# Nanobody swaps against a Pseudonocardia DUF222 protein

Target, a DUF222 domain-containing protein from Pseudonocardia: MSPSTNQPLLTPRHLAMLRAVAAGRGEALCGCEPDLLIDGRFCDHLATHELFHAGLIITAEPGPIGRRVAADITDIGRQALTVA

Starting nanobody: QVQLVESGGGSVQAGGSLRLSCAASGVTSSIAVMGWFRQAPGKQREFVAAINTGTGDTYYADSVKGRFTITRDNAKNTMYLQMDSLKPEDTAVYYCNAITKPRPDVLAFYWGQGTQVTVSS

The two are predicted to dock like this:
């Protein structure tokens, strides 16, 4: 966990990814650090990690490493979109 | 620079209560959301509770609904988590979190350093 003074910013890219996940267009590739796909295409790796790490998106269900599962937006993720 | 300082952690027996506080300082833009996460040893960090500072709406993880209550003192930029009916499974480091909006289409996330809560059976 980074110190509070060095937290990353959520940019329009992050918000677009969040909106896509909220619309049901997201899948996660299961693993220790899940990847995100929107409409079947991989998203920026760093932005994906930042969204998962901040708890804004989750995998919809558990799956073995390498399994593609739906990605869901969390309650905190929806609040981020509401205040954006 | 926004800084978040947690307090109120400690040790308590199962069934007991604790009240956590999170004070925000250095706020140059409005805080839009405040919340709590927790992380137990060997586990991933999990969402606990959040409050939308504009609407006052509150949100809770299923595992804590009915036992935990999040409130906010709007005048002091301070958030509280009242934890009742504590269980050993609630043992974790509790982190407060704040979301600010420094620009119209940008959000910033801030995390505190954490406070230890230990619930013994």

The site combines the target's N-terminal loop, including Leu9 and Leu10, with a patch around Ala54 and a helix bearing Ile76, Gln79, Ala80 and Val83. All structures and binding changes here are computed, and none is confirmed by measurement.

Every swap is made in the binder and judged against the template, the best design so far. Numbering is sequential along each chain and follows no antibody scheme.

## Round 1: Asn52→Ser and Leu107→Asp

Q: Asn52 (CDR2) hydrogen-bonds to target Gln79. Leu107 (CDR3) pairs backbones with target Leu10 and nestles against Leu10, Ala80 and Val83. Which is predicted to bind tighter, variant or template?

A: The template, by far. The variant cannot be placed reliably. Burying a charge among nonpolar residues is probably costly, though either swap could contribute.

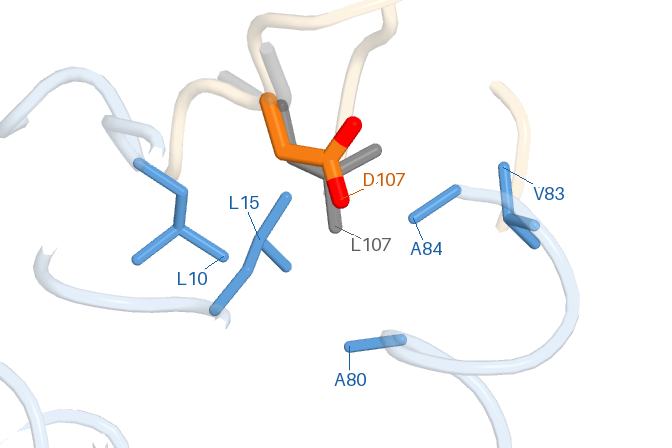
Leu107→Asp near target Leu10, Ala80 and Val83, with the old side chain gray, the new one orange and target residues blue. Only one of the repeated predictions is pictured each time, with dashes for its possible hydrogen bonds; the text counts only contacts that most of the models share.

## Round 2: Tyr59→Ser and Asp105→Asn

Q: Tyr59 (CDR2) rests against and hydrogen-bonds to target Gln79, while Asp105 (CDR3) grazes target Leu10, Thr11, Pro12 and Leu15. Do these swaps strengthen predicted binding?

A: No, it stays roughly level. Ser59 keeps the hydrogen bond and Asn105 remains peripheral, so the ring and charge seem dispensable.

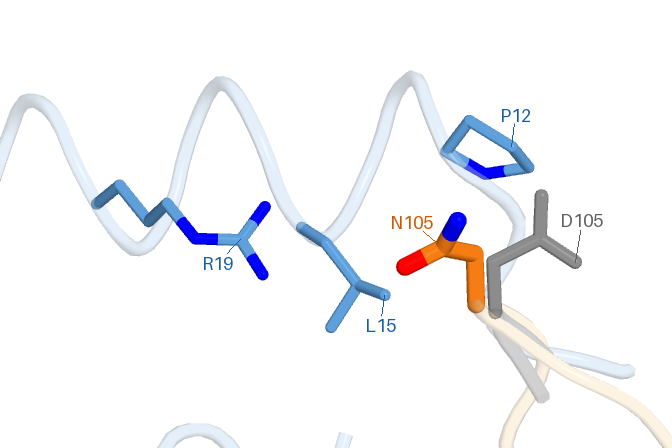
Asp105→Asn near target Pro12, Leu15 and Arg19.

## Round 3: Asp105→Arg and Leu107→Arg

Q: Asp105 skims the site's edge, and Leu107 lies between target Leu10, Ala80 and Val83. Do two arginines make a better predicted binder?

A: No, a far worse one, with no dependable model of the complex. A long, charged side chain likely suits the pocket at 107 poorly, but the swaps are not separated.

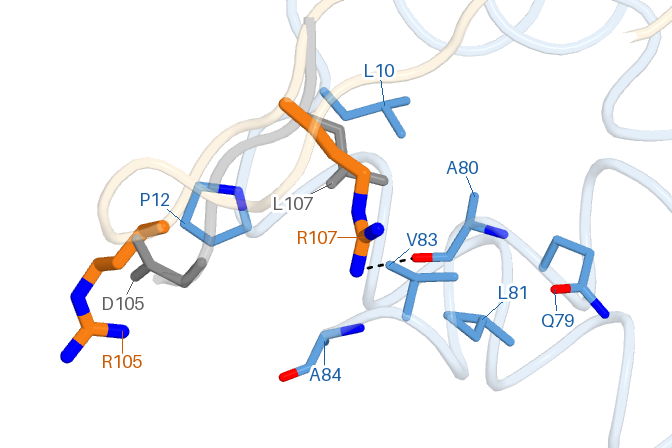
Leu107→Arg and Asp105→Arg near target Leu10, Pro12, Ala80 and Val83.

## Round 4: Leu107→Phe

Q: Leu107 occupies that same nonpolar pocket. Is phenylalanine predicted to enhance affinity, reduce it or be neutral?

A: To reduce it, and the binding position becomes uncertain. Phenylalanine is also hydrophobic, so its broad, rigid ring is the likely problem.

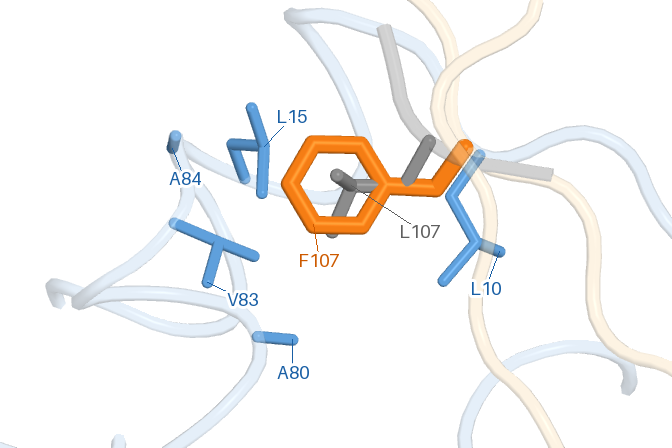
Leu107→Phe near target Leu10, Leu15, Ala80 and Val83.

## Round 5: Val106→Asp

Q: Val106 (CDR3) leans on target Leu9. Which should bind tighter in the model, variant or template?

A: The template. Asp106 still meets Leu9, but a carboxylate beside leucine presumably gives up water without gaining a partner.

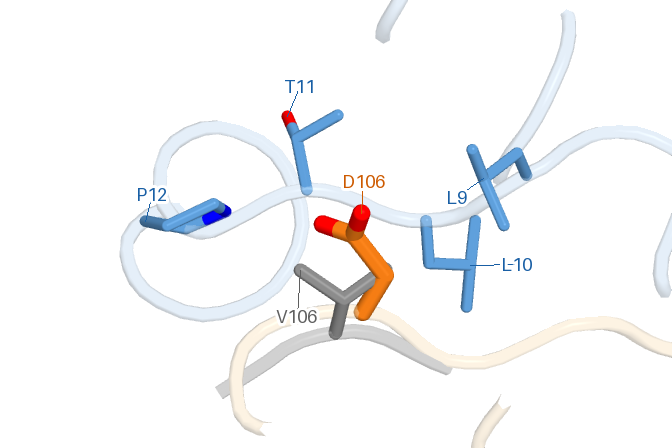
Val106→Asp near target Leu9, Leu10 and Thr11.

## Round 6: Leu107→His

Q: Leu107 touches target Leu10, Ala80 and Val83. Does histidine strengthen the predicted hold?

A: No, it weakens it greatly, and no trustworthy arrangement emerges. A polar ring may be wrong in both shape and chemistry here.

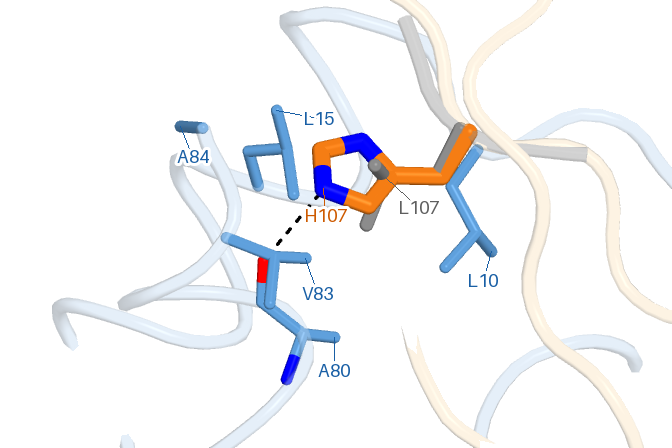
Leu107→His near target Leu10, Ala80 and Val83.

## Round 7: Tyr110→Ser

Q: Tyr110 (CDR3) lies against target Ser4 and Gln7. Does serine make a better predicted binder?

A: No, it is about the same. Ser110 hydrogen-bonds to Gln7, and binder Trp111 reaches target Ala54, perhaps offsetting the lost ring.

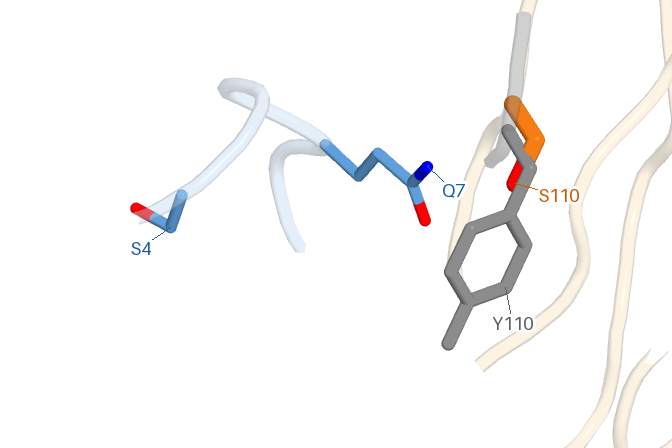
Tyr110→Ser near target Ser4 and Gln7.

## Round 8: Leu107→Ser and Tyr110→Leu

Q: Leu107 fills the pocket beside target Leu10, and Tyr110 meets target Ser4 and Gln7. Is the pair's predicted effect enhancing, reducing or neutral?

A: Neutral. Ser107 loses target Ala80 and Val83 but keeps the backbone bond to Leu10, while Leu110 touches Gln7. The pocket may tolerate a small residue better than a bulky or charged one, although Leu110 could be compensating.

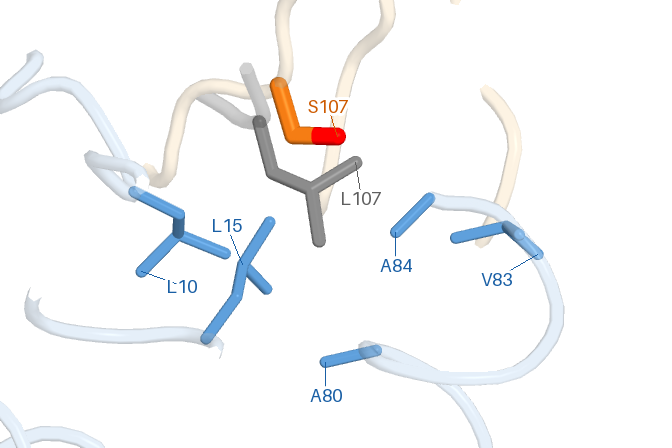
Leu107→Ser near target Leu10, Ala80 and Val83.

## Round 9: Tyr59→Ile

Q: Tyr59 offers target Gln79 a ring and a hydrogen bond. Which is expected to bind tighter, variant or template?

A: Neither; they look equivalent. Ile59 contacts target Asp75 and Gln79 without that bond, suggesting a permissive position.

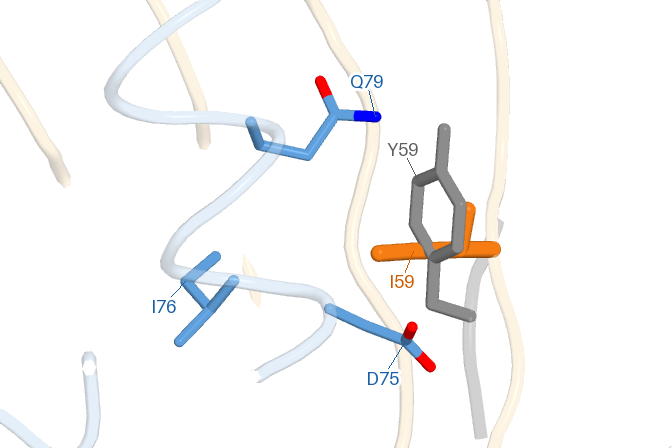
Tyr59→Ile near target Asp75, Ile76 and Gln79.

## Round 10: Val106→Ile and Phe109→Leu

Q: Val106 touches target Leu9, and Phe109 (CDR3) sits against target Ala54 and Leu56. Do these swaps strengthen predicted binding?

A: Yes, and the variant becomes the template. Ile106 adds target Thr11. Leu109 contacts target Leu10 and Ala54 and forms a backbone hydrogen bond with Pro8. Framework Arg45 also bonds to target His53. CDR3 seems to fit the target's loop more closely, though neither swap can be credited alone.

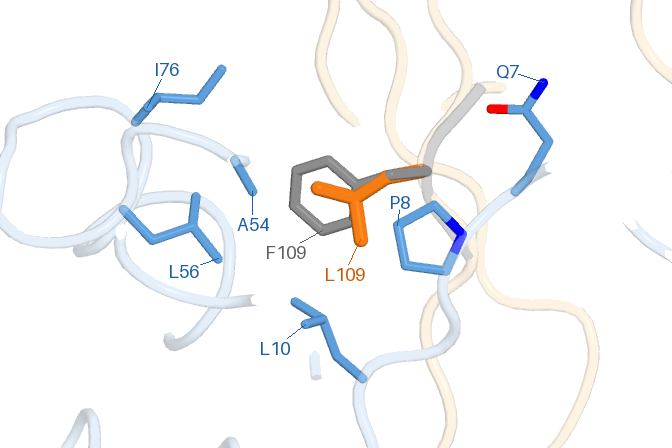
Phe109→Leu near target Pro8, Leu10, Ala54 and Leu56.

## Round 11: Tyr59→Ser and Leu109→Asn

Q: Tyr59 now contacts target Asp75 and bonds to Gln79, while Leu109 engages target Pro8, Leu10 and Ala54. Is this variant a better predicted binder?

A: No, a far worse one. Ser59 retains only Asp75, and Asn109 merely brushes target Gln7 and Ala54, losing the backbone bond. Ser59 was tolerated in round 2, so suspicion falls on a polar residue at 109.

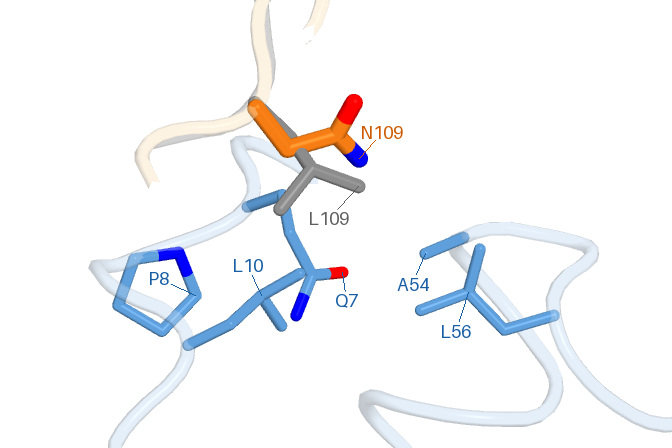
Leu109→Asn near target Pro8, Leu10 and Ala54.

## Round 12: Lys101→Arg

Q: Lys101 (CDR3) touches the target's last residue, Ala84, and hydrogen-bonds to its backbone. Is arginine predicted to enhance affinity, reduce it or be neutral?

A: To enhance it greatly, giving a new template. Arg101 bonds to the backbone of target Val83, and the binder shifts. Framework Phe37 gains target Asp75 and Gln79, and framework Phe47 forms a backbone bond to Asp75, while Arg45 releases target His53. Arginine's broad, positive tip may better suit the helix's end.

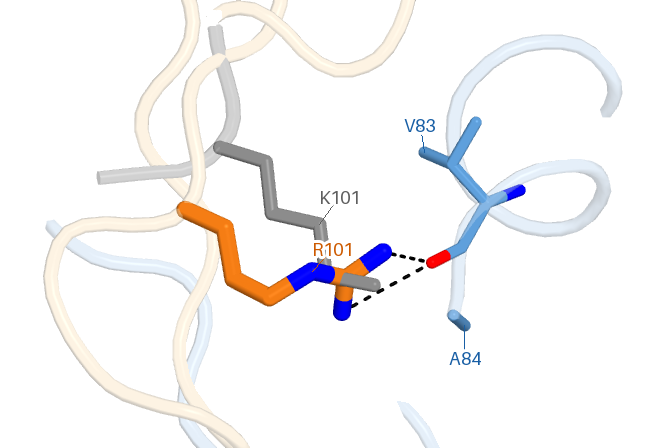
Lys101→Arg near target Val83 and Ala84.

## Round 13: Asn97→Asp and Ile106→Leu

Q: Asn97 (CDR3) hydrogen-bonds to target Gln79, and Ile106 contacts target Leu9. Which is predicted to bind tighter, variant or template?

A: The template, by a wide margin. Asp97 loses the bond, and Leu106 trades Leu9 for target Thr11. An unpartnered charge at 97 is a plausible cause, but both swaps may matter.

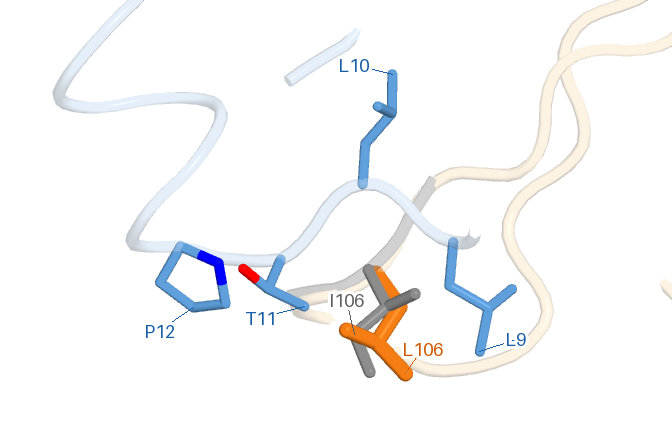
Ile106→Leu near target Leu9, Leu10 and Thr11.

## Round 14: Leu107→Phe and Tyr110→Phe

Q: Leu107 now contacts target Leu10, Leu15, Val83 and Ala84, and Tyr110 touches target Gln7. Do two phenylalanines strengthen the modelled hold?

A: No, it weakens. Phe107 keeps its backbone bond but loses side-chain contact with Leu10 and Ala84, while Phe110 moves to target Asn6. Round 4 points to the ring at 107.

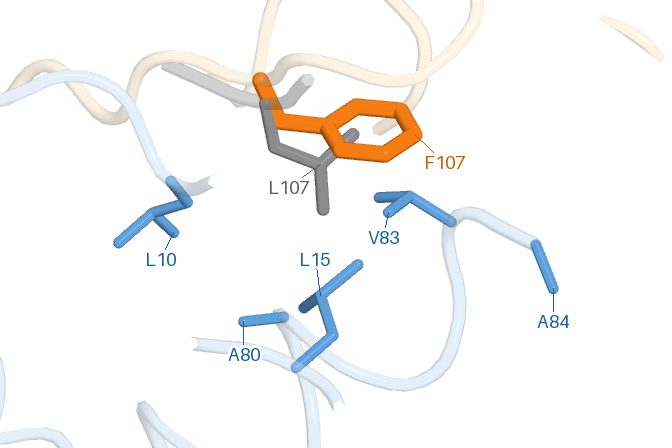
Leu107→Phe near target Leu10, Leu15, Val83 and Ala84.

## Round 15: Asn97→Gln

Q: Asn97 bonds to target Gln79. Does a longer amide make a better predicted binder?

A: No, it is about the same. Gln97 bonds to the backbone of target Ala54 instead. The framework loses target Asp75 but regains Gly55 and His53, apparently an even trade.

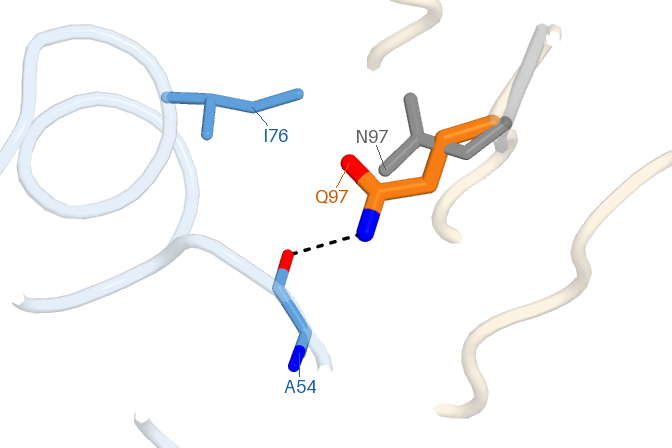
Asn97→Gln near target Ala54 and Ile76, with the old binder overlaid on the new pose.

## Round 16: Asn97→Asp and Leu107→Phe

Q: Asn97 holds target Gln79, and Leu107 sits beside target Leu10 and Val83. Is the pair's predicted effect enhancing, reducing or neutral?

A: Strongly reducing. Phe107 keeps leucine's contacts, but Asp97 again loses its bond. The larger drop than in round 14 casts suspicion on aspartate, although it is never tested alone.

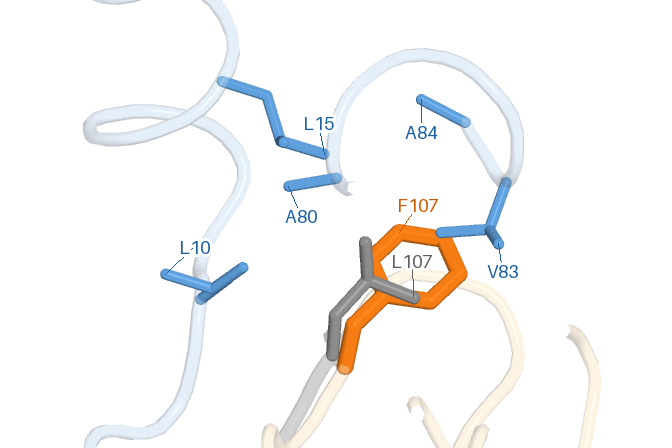
Leu107→Phe near target Leu10, Leu15, Ala80 and Val83.

## Round 17: Ile106→Thr

Q: Ile106 rests against target Leu9. Which is computed to bind tighter, variant or template?

A: Neither. Thr106 preserves the contact. Like valine and isoleucine, it is uncharged and branches near the backbone, which may be enough here.

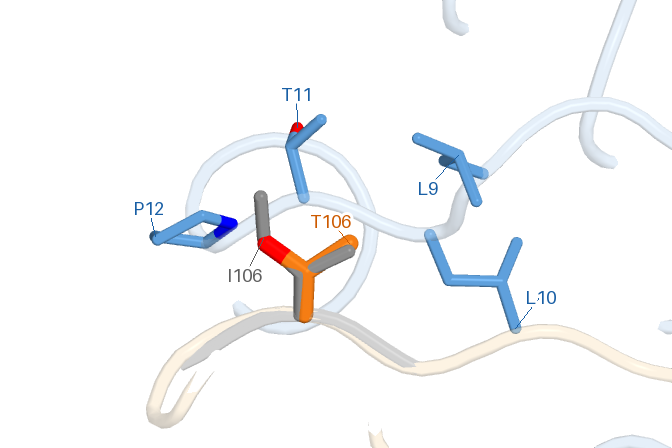
Ile106→Thr near target Leu9, Leu10 and Thr11.

## Round 18: Val33→Thr and Ile99→Tyr

Q: Val33 (CDR1) touches target Gln79 and Val83, and Ile99 (CDR3) touches those and Ala80. Do these swaps strengthen predicted binding?

A: Yes, and both are kept. Thr33 retains valine's contacts. Tyr99 gives up Val83, reaches target Leu10 and hydrogen-bonds to the backbone of target Ile76. Bridging loop and helix may explain the gain, though the swaps are not separated.

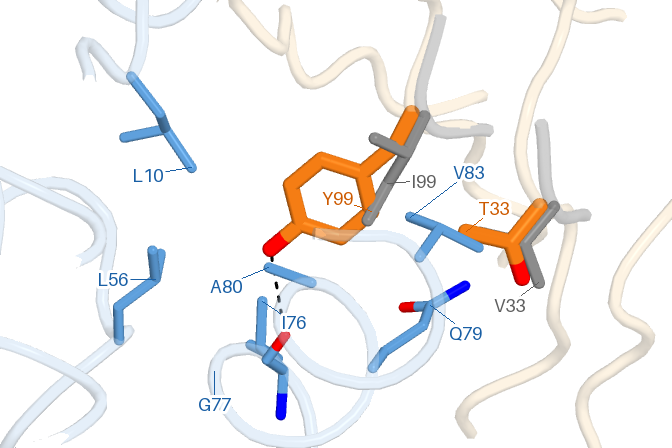
Ile99→Tyr and Val33→Thr near target Leu10, Ile76, Gln79, Ala80 and Val83.

## The best design

The round 18 variant is best overall, carrying Val33→Thr, Ile99→Tyr, Lys101→Arg, Val106→Ile and Phe109→Leu. It is predicted to bind far better than the start, with a confidently modelled interface.

Final sequence: QVQLVESGGGSVQAGGSLRLSCAASGVTSSIATMGWFRQAPGKQREFVAAINTGTGDTYYADSVKGRFTITRDNAKNTMYLQMDSLKPEDTAVYYCNAYTRPRPDILALYWGQGTQVTVSS

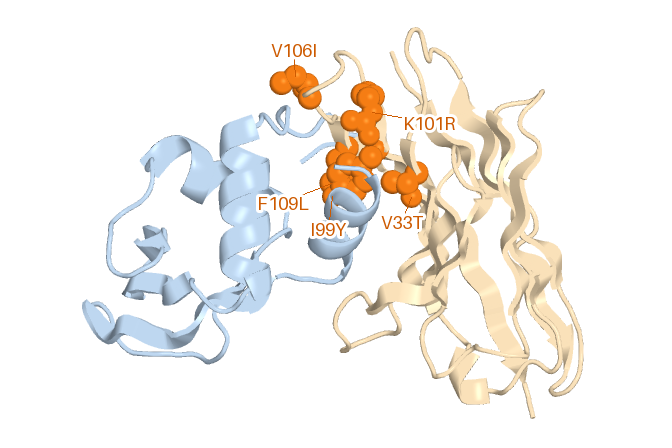
The final complex, with the target pale blue, the binder pale orange and side chains that differ from the start as orange spheres.

## What this target wants

The predictions favor a CDR3 that spans the target's N-terminal loop and last helix. On the binder, they favor leucine at 107, pairing backbones with target Leu10, and an uncharged, branched residue at 106 beside target Leu9. Arginine at 101, bonded to the backbone of target Val83, is the clearest single gain. Position 97 suits a neutral amide.

Tyr99 with Thr33, and Leu109 with Ile106, are supported only as pairs, and Leu109 is not among the final model's contacts. Binder positions 59 and 110 appear forgiving.

The predictions disfavor rings at 107 and aspartate at 106. On the evidence of paired swaps, they also argue against charges at 107, aspartate at 97 and asparagine at 109.